The starting design is a nanobody that sits against a bacterial GGDEF domain-containing protein, with CDR1 and CDR2 facing a helix and CDR3 running along a strand.

Target sequence: MNEKKSSEDKSNVVVKLNEQIKELTKMLEERERQLSEALKTIKKIINTDPLTGIYNRKAFEKLLKKEISFAKRHNLPLSAAMIDIDHFKNINKKYGHEEGDKILKNFAKTLLKSIRQEDILARYTGDQFALIYPNTQVEFALLACDRIRQKIEKKKFRNVNLKITASFGITQLLNEDDSKTIIKRASEALYTAKRKGGNLCKIK

Starting nanobody: QVQLVESGGGLVQPGRSLRLSCAASGYTFRFYTMAWYRQAPGKQRELVASIRADGSTNYADSVKGRFTISRDNGKNTVYLQMNSLKPEDTAVYYCNVEAYDYWGQGTQVTVSS

In silico complex, binder last:
Amino acid sequence: MNEKKSSEDKSNVVVKLNEQIKELTKMLEERERQLSEALKTIKKIINTDPLTGIYNRKAFEKLLKKEISFAKRHNLPLSAAMIDIDHFKNINKKYGHEEGDKILKNFAKTLLKSIRQEDILARYTGDQFALIYPNTQVEFALLACDRIRQKIEKKKFRNVNLKITASFGITQLLNEDDSKTIIKRASEALYTAKRKGGNLCKIK
Amino acid sequence: QVQLVESGGGLVQPGRSLRLSCAASGYTFRFYTMAWYRQAPGKQRELVASIRADGSTNYADSVKGRFTISRDNGKNTVYLQMNSLKPEDTAVYYCNVEAYDYWGQGTQVTVSS
Repeated sequence: MNEKKSSEDKSNVVVKLNEQIKELTKMLEERERQLSEALKTIKKIINTDPLTGIYNRKAFEKLLKKEISFAKRHNLPLSAAMIDIDHFKNINKKYGHEEGDKILKNFAKTLLKSIRQEDILARYTGDQFALIYPNTQVEFALLACDRIRQKIEKKKFRNVNLKITASFGITQLLNEDDSKTIIKRASEALYTAKRKGGNLCKIK
Repeated sequence: QVQLVESGGGLVQPGRSLRLSCAASGYTFRFYTMAWYRQAPGKQRELVASIRADGSTNYADSVKGRFTISRDNGKNTVYLQMNSLKPEDTAVYYCNVEAYDYWGQGTQVTVSS
């Protein structure tokens, strides 16, 4: 009788412990799911521009270093472009920053729709954007950028019903390049496009 | 090095025609927008016509309907057909690669009685 009752008490303790283990396991799975969601959110905040949802400058610079290393290792071409919305400061002065932000969003969407999955698009500064074209010679990057330039020129930006143009500076990776020198050269080409009246693609 | 060589200029009477050619060496035209510019004495160089890789064209208002730009990518050559020439068309005509800022030496066109 005492031995049978003691065995039932141990069995009841085991059942309670198993119920506690199941409950703790369920809670752990929920916390792991919540942690995974929080990590995704943090990575998005760190790597993306909050206005446009595309890569930010820091993420772009990291990705560019990786793409340069990959291209050099495999002897593949790599092209880069720097992009500027022509006269964007005048748009902000005339219509305000809120309308300027809507234009930036629509501009970024137009760029995203116009590139391949493997291409990398970022907002580099206020009205400047950057593109990486992996495994792409400069002539093909020029064709791609000119198609985007023409699409932007023809587009009426819905919020203001406004015509906008953009300028492009394009270059191809050289053996002696790092991430800074390739961007500097693309920026010099962009400067030339702007000095020549904008709405142009220039290569350097 | 890339060279652009213009040819076909000369002295002509008003109302006549000329055809300019621009040939490139060391270079493949098919990717690039090509342009003709002109510069009259004492004036700034101005765009006359351009032709994109896809064959679409653009013309200055002063030459629309009189001038035609065309390209032959197989020969790496761009042409400017100039009809109904006027004295105000007198200039040195330059060929240009838009993306690179490459320029030819120029060819003189003089329209005079």

Numbering is sequential along each chain, rather than by an antibody scheme. All structures and outcomes here are computed, and none has been checked by experiment.

In CDR1, Phe31 rests on target Glu139, Phe140 and Leu143, and Tyr32 on Leu142. CDR2's Arg52 lies near target Arg149. In CDR3, Glu98 leans on target Leu200 and makes a backbone hydrogen bond to Lys202. Ala99 nestles against Leu142 and Ile203, pairing backbones with the latter, Tyr100 also touches Ile203, and Asp101 forms salt bridges with Lys196 and Lys202. Each mutant is built from and compared with the incumbent, the best design so far.

What does p.Tyr32Pro + p.Tyr100Met do to affinity for the target? It lowers predicted affinity sharply. The tyrosines cover target Leu142 and Ile203 in the incumbent, whereas the mutant finds no reliable placement. Proline may distort CDR1, but the pair cannot be separated here.

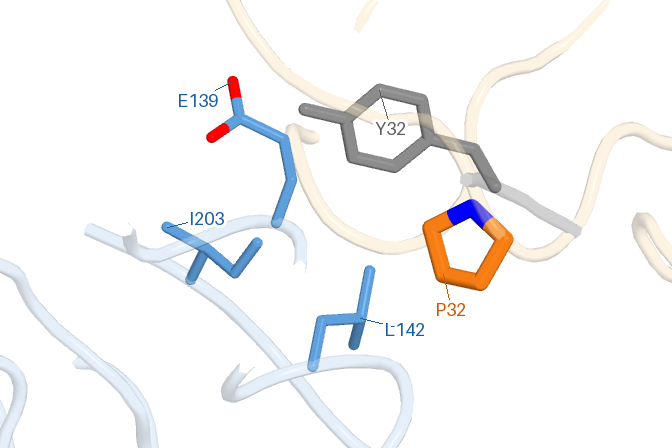
The p.Tyr32Pro replacement on the incumbent's pose near Leu142 and Ile203, with the old side chain gray, the new one orange and target residues blue. The close-ups each come from a single predicted structure, whose polar contacts are dashed; the text goes by what most predictions agree on, which may be fewer bonds.

Does p.Asp54Tyr + p.Glu98Gln damage the interface? Yes, predicted binding suffers badly. Asp54 only grazes target Gln150, while Glu98 lies along Leu200 and Lys202. The mutant's position is uncertain, and either added bulk or lost negative charge could be responsible.

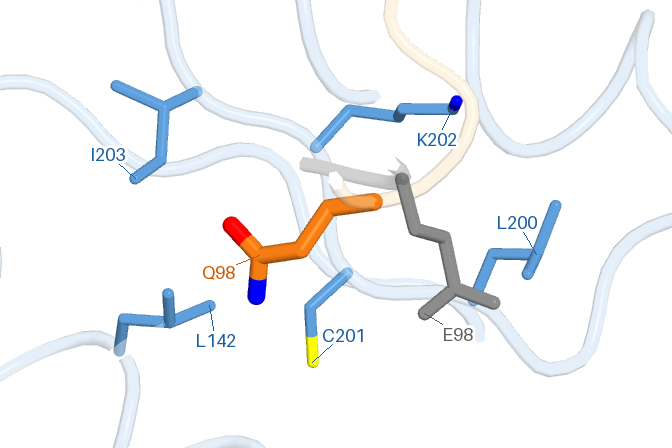
The p.Glu98Gln replacement on the incumbent's pose, beside target Leu200 and Lys202.

Does p.Tyr32Phe + p.Arg52Lys bind less or more avidly than the incumbent? Far less avidly in the model, with no dependable docking. Phenylalanine keeps the ring that meets target Leu142 but drops its hydroxyl, and lysine keeps the positive charge near Arg149. The old contacts don't explain so large a loss.

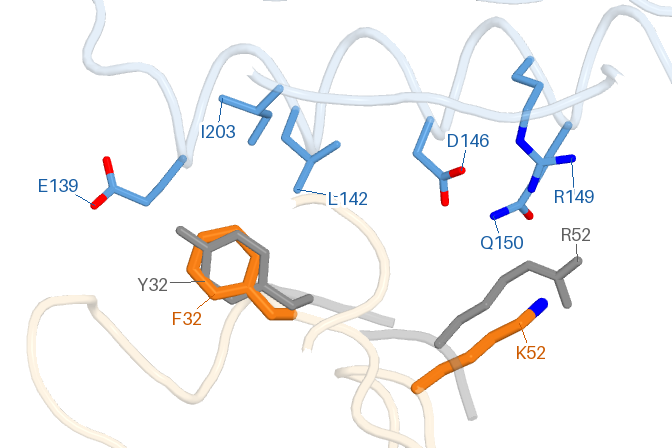
The p.Tyr32Phe + p.Arg52Lys sites with target Leu142 and Arg149.

Is p.Ala99Arg going to bind worse? Yes, it is predicted to be much worse, and it fails to settle on the target. Alanine's methyl group fits against target Leu142 and Ile203 where the backbones pair, probably leaving no room for a long, charged side chain.

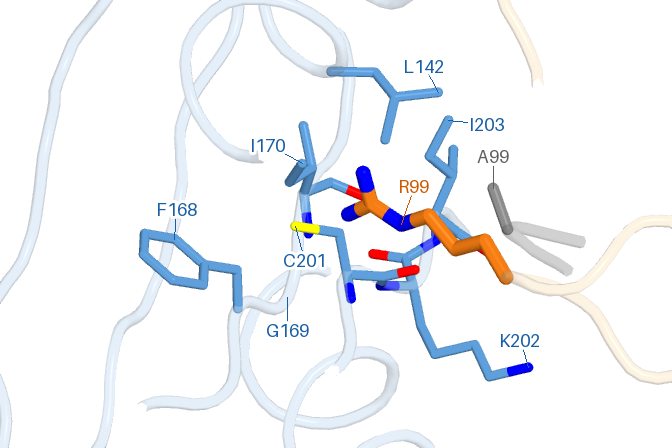
The p.Ala99Arg replacement on the incumbent's pose, among target Leu142, Cys201 and Ile203.

How does p.Arg30Lys + p.Arg52Thr affect affinity? It raises predicted affinity greatly, and this mutant becomes the incumbent. Binder position 30 makes no lasting contact either way. Thr52 merely brushes target Asp146, Arg149 and Gln150, removing the like-charge encounter with Arg149, while the binder's Asp54 and Ser56 gain hydrogen bonds to Gln150. A shorter, neutral residue plausibly lets CDR2 settle, though the replacements arrive together.

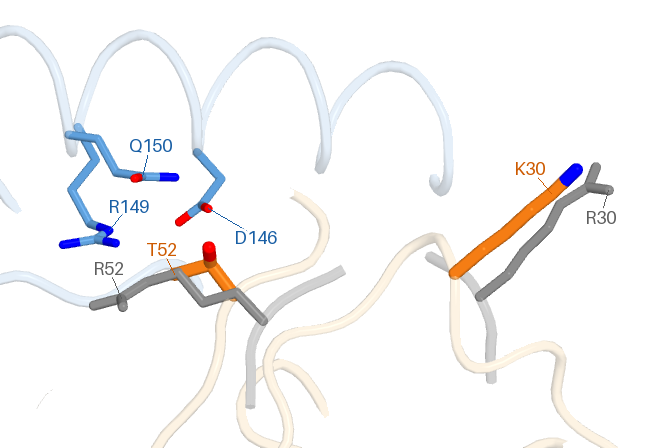
The p.Arg30Lys + p.Arg52Thr mutant near target Asp146, Arg149 and Gln150.

Does p.Thr52Gln harm the interface? Yes, computed binding falls steeply. Gln52 makes its own hydrogen bond to target Gln150, but those from Asp54 and Ser56 disappear. The longer side chain seems to displace its neighbors.

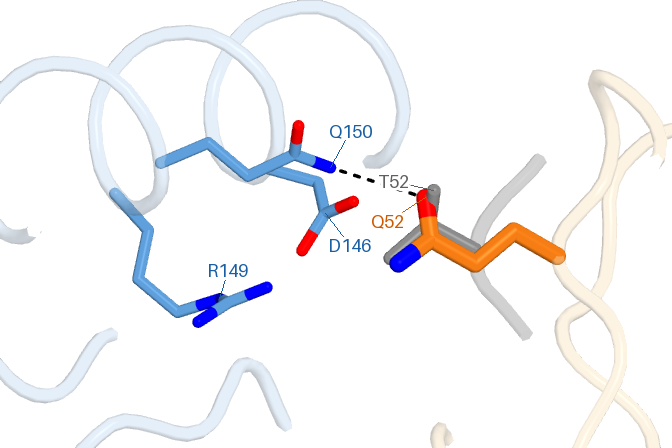
The p.Thr52Gln replacement facing target Arg149 and Gln150.

Is p.Phe31Ala + p.Tyr100Glu a weaker or stronger binder? Much weaker by prediction, with no trustworthy placement. It removes the ring covering target Glu139, Phe140 and Leu143 and puts a charge where tyrosine meets the oily Ile203. Either could be costly.

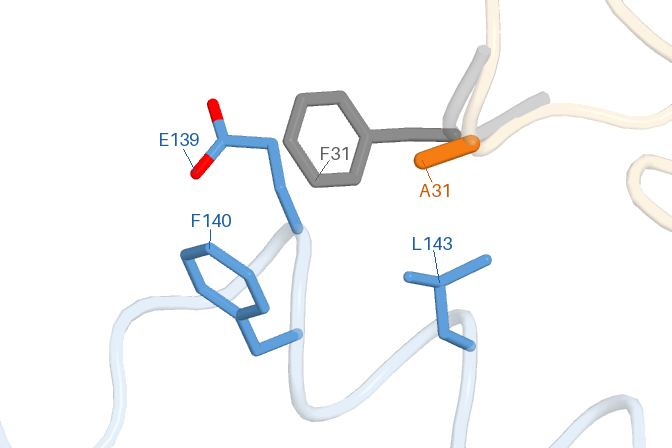
The p.Phe31Ala replacement on the incumbent's pose, against target Glu139, Phe140 and Leu143.

Will p.Tyr100Met alone bind worse? No, it is predicted to bind better, and it becomes the incumbent. Met100 keeps no regular contact with the target, but the binder's Tyr32 now reaches Ile203, perhaps using space the old ring vacates. This suggests that proline was the problem in the first mutant, although the background differs.

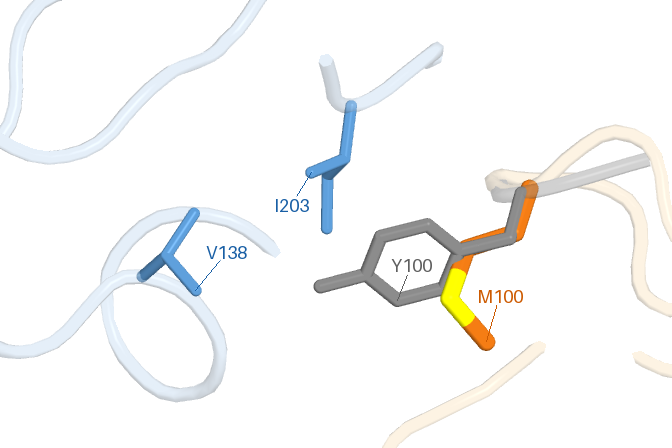
The p.Tyr100Met replacement near target Val138 and Ile203.

What does p.Thr28Arg + p.Ser56Asn do to affinity? It raises predicted affinity, and both replacements carry forward. Thr28 hardly reaches target Glu139, whereas Arg28 lies against it, forms a salt bridge with it and hydrogen-bonds to Gln137. Asn56 preserves the bond to Gln150, and the binder's Asp54 gains a salt bridge with Arg147. These new charge pairs may outweigh Tyr32 losing a hydrogen bond to Glu139 and Glu98 approaching the target's acidic Asp146.

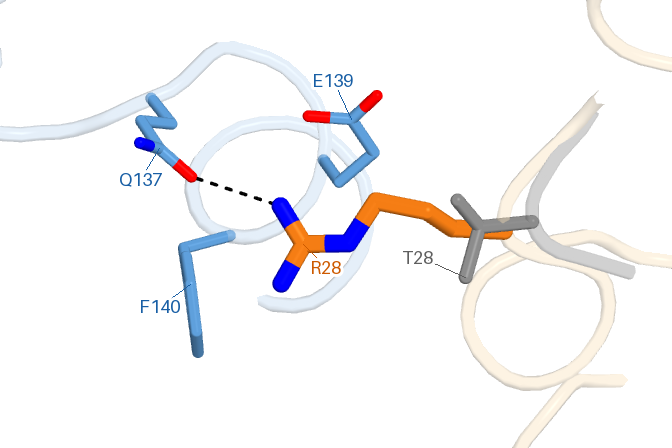
The p.Thr28Arg replacement beside target Gln137, Glu139 and Phe140.

Does p.Asp54Asn + p.Glu98Pro damage the interface? Yes, modelled binding suffers heavily. Neutral Asn54 gives up the salt bridge with target Arg147 and only skims Gln150. Pro98 retains the backbone bond to Lys202 and ends the repulsion with Asp146, but leaves Leu200, while Ala99 loses its packing against Ile203. Both loops lose contacts, so the blame may be shared.

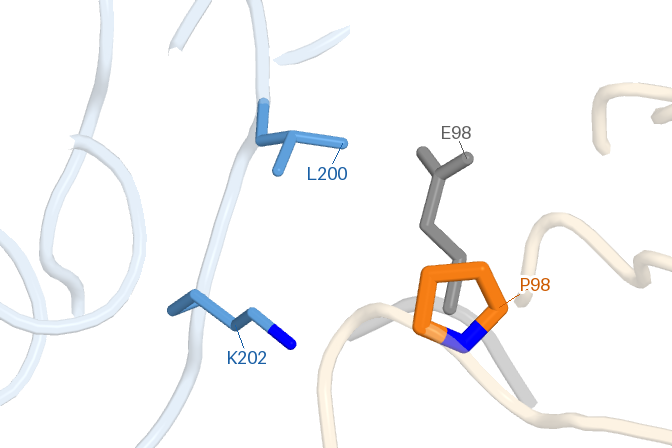
The p.Glu98Pro replacement with target Leu200 and Lys202.

Does p.Phe31Ser + p.Ala53Met bind less or more avidly? Far less avidly, according to the prediction, and its docking is uncertain. Serine cannot cover target Phe140 and Leu143 as phenylalanine does, and methionine adds bulk where Ala53 just reaches Leu143. Both mutants lacking Phe31 fare poorly, though each carries a second replacement.

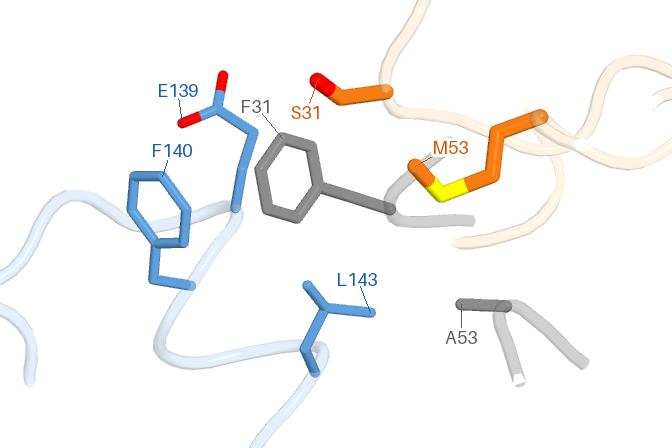
The p.Phe31Ser + p.Ala53Met sites around target Phe140 and Leu143.

Is p.Arg28Leu + p.Thr33Tyr going to bind worse? Yes, it is expected to be far worse, with no convincing arrangement on the target. Leucine cannot reproduce Arg28's polar links to target Gln137 and Glu139, and tyrosine may crowd the spot where Thr33 grazes Asp146.

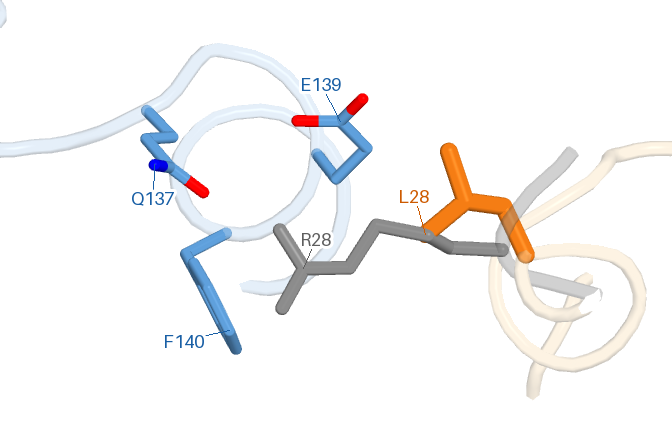
The p.Arg28Leu replacement near target Gln137 and Glu139.

What effect does p.Thr52Glu have on affinity? It cuts predicted affinity drastically and leaves the pose unresolved. Thr52 by now rests against target Gln150. An acid might seem a good partner for Arg149, but Asp146 is also close, and glutamate is as long as glutamine. Length is a plausible common problem.

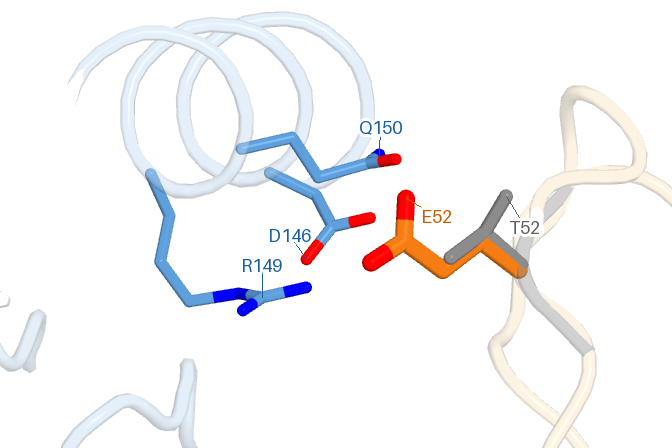
The p.Thr52Glu replacement on the incumbent's pose, by target Asp146, Arg149 and Gln150.

Does p.Tyr32Leu + p.Ala53Val hurt the interface? Yes, predicted binding deteriorates greatly, and no clear placement emerges. Tyr32 spans target Glu139, Leu142 and Ile203, a reach that leucine probably lacks. Branched valine could also crowd Leu143, which Ala53 touches lightly.

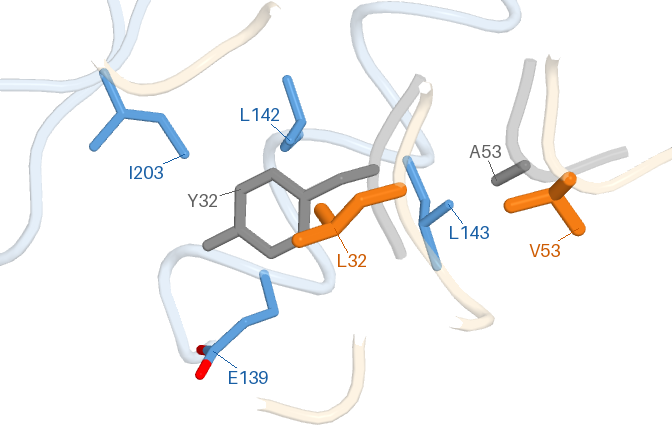
The p.Tyr32Leu + p.Ala53Val sites with target Glu139, Leu142, Leu143 and Ile203.

Does p.Asp101Trp hold the target less or more avidly? Much less avidly in the model, which cannot place it reliably. Aspartate pairs with target Lys196 and Lys202, and a bulky, neutral ring can make neither salt bridge. This lone replacement suggests that the site wants a compact acid.

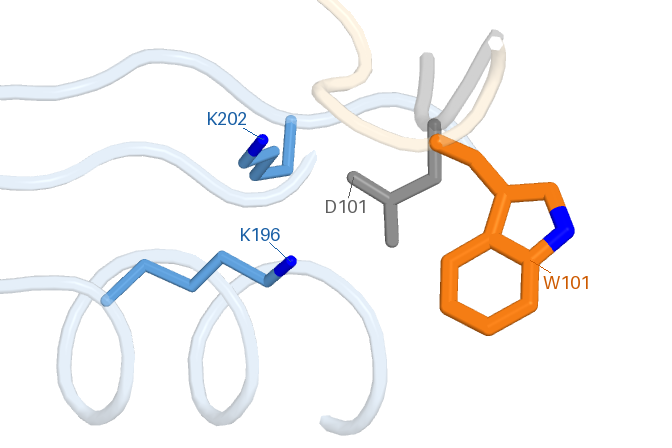
The p.Asp101Trp replacement on the incumbent's pose, beside target Lys196 and Lys202.

Will p.Tyr32Ala + p.Glu98Arg bind worse? Yes, much worse by prediction. Arg98 keeps the contacts with target Leu200 and Lys202 and removes the like-charge pairing with Asp146, to which the binder's Thr33 gains a hydrogen bond. However, Ala32 scarcely reaches Leu142, and Arg28 loses its hold on Gln137 and Glu139. A loosened CDR1 probably outweighs any gain.

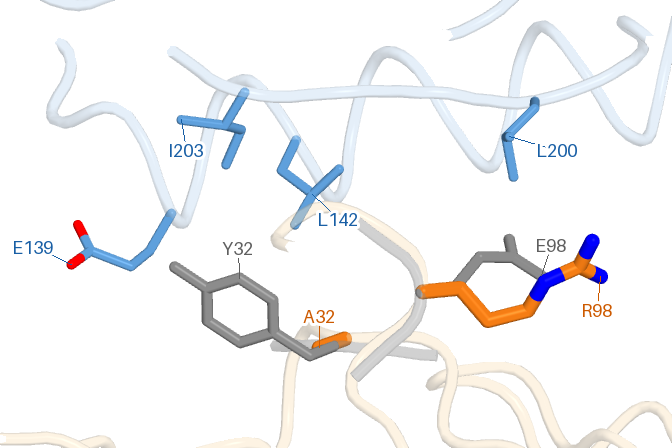
The p.Tyr32Ala + p.Glu98Arg sites among target Glu139, Leu142, Leu200 and Ile203.

What does p.Thr52Arg + p.Asn56Ser do to affinity? It lowers predicted affinity markedly. Restored Arg52 lies against target Gln150 and hydrogen-bonds to it, but again confronts Arg149. Ser56 makes no stable contact, and Asp54 loses its salt bridge with Arg147, although Glu98 escapes Asp146. Serine served in earlier incumbents, so arginine is the likelier cause.

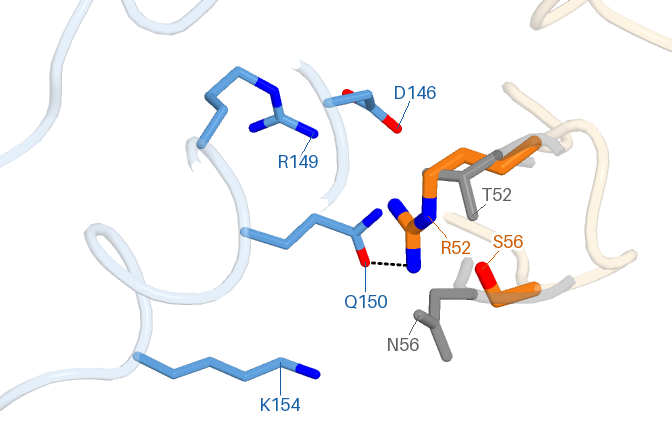
The p.Thr52Arg + p.Asn56Ser sites near target Arg149, Gln150 and Lys154.

The best design overall carries p.Thr28Arg + p.Arg30Lys + p.Arg52Thr + p.Ser56Asn + p.Tyr100Met. It is predicted to bind far better than the start, with a confidently modelled interface.

Final nanobody: QVQLVESGGGLVQPGRSLRLSCAASGYRFKFYTMAWYRQAPGKQRELVASITADGNTNYADSVKGRFTISRDNGKNTVYLQMNSLKPEDTAVYYCNVEAMDYWGQGTQVTVSS

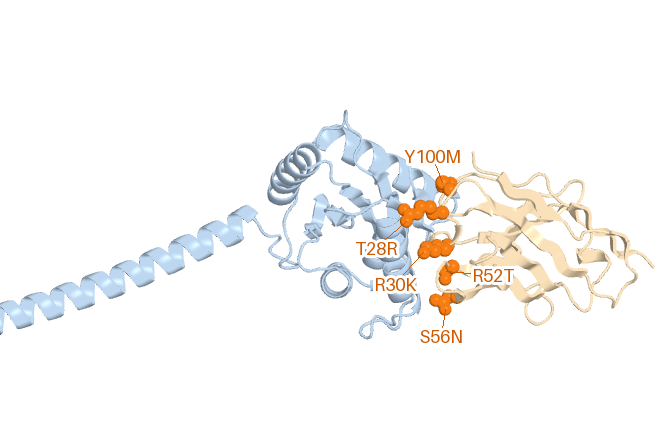
The final complex, with the target pale blue, the binder pale orange and side chains that differ from the start as orange spheres.

The predictions favor a binder that covers this target's hydrophobic patch and matches the charges around it. Aromatic Phe31 and Tyr32 cover target Phe140, Leu143, Leu142 and Ile203, although the case for each rests on paired replacements. Glu98 and a small Ala99 hold CDR3 along the target's strand, and methionine is preferred to tyrosine at binder position 100. Around the rim, Arg28 meets target Glu139, Asp54 meets Arg147, and Asp101 meets Lys196 and Lys202. Facing target Gln150, the predictions favor short, neutral Thr52 and a hydrogen-bonding side chain at position 56. They argue against long side chains of any charge at binder position 52, bulk at 99, shrinking the CDR1 rings and giving up the salt bridges.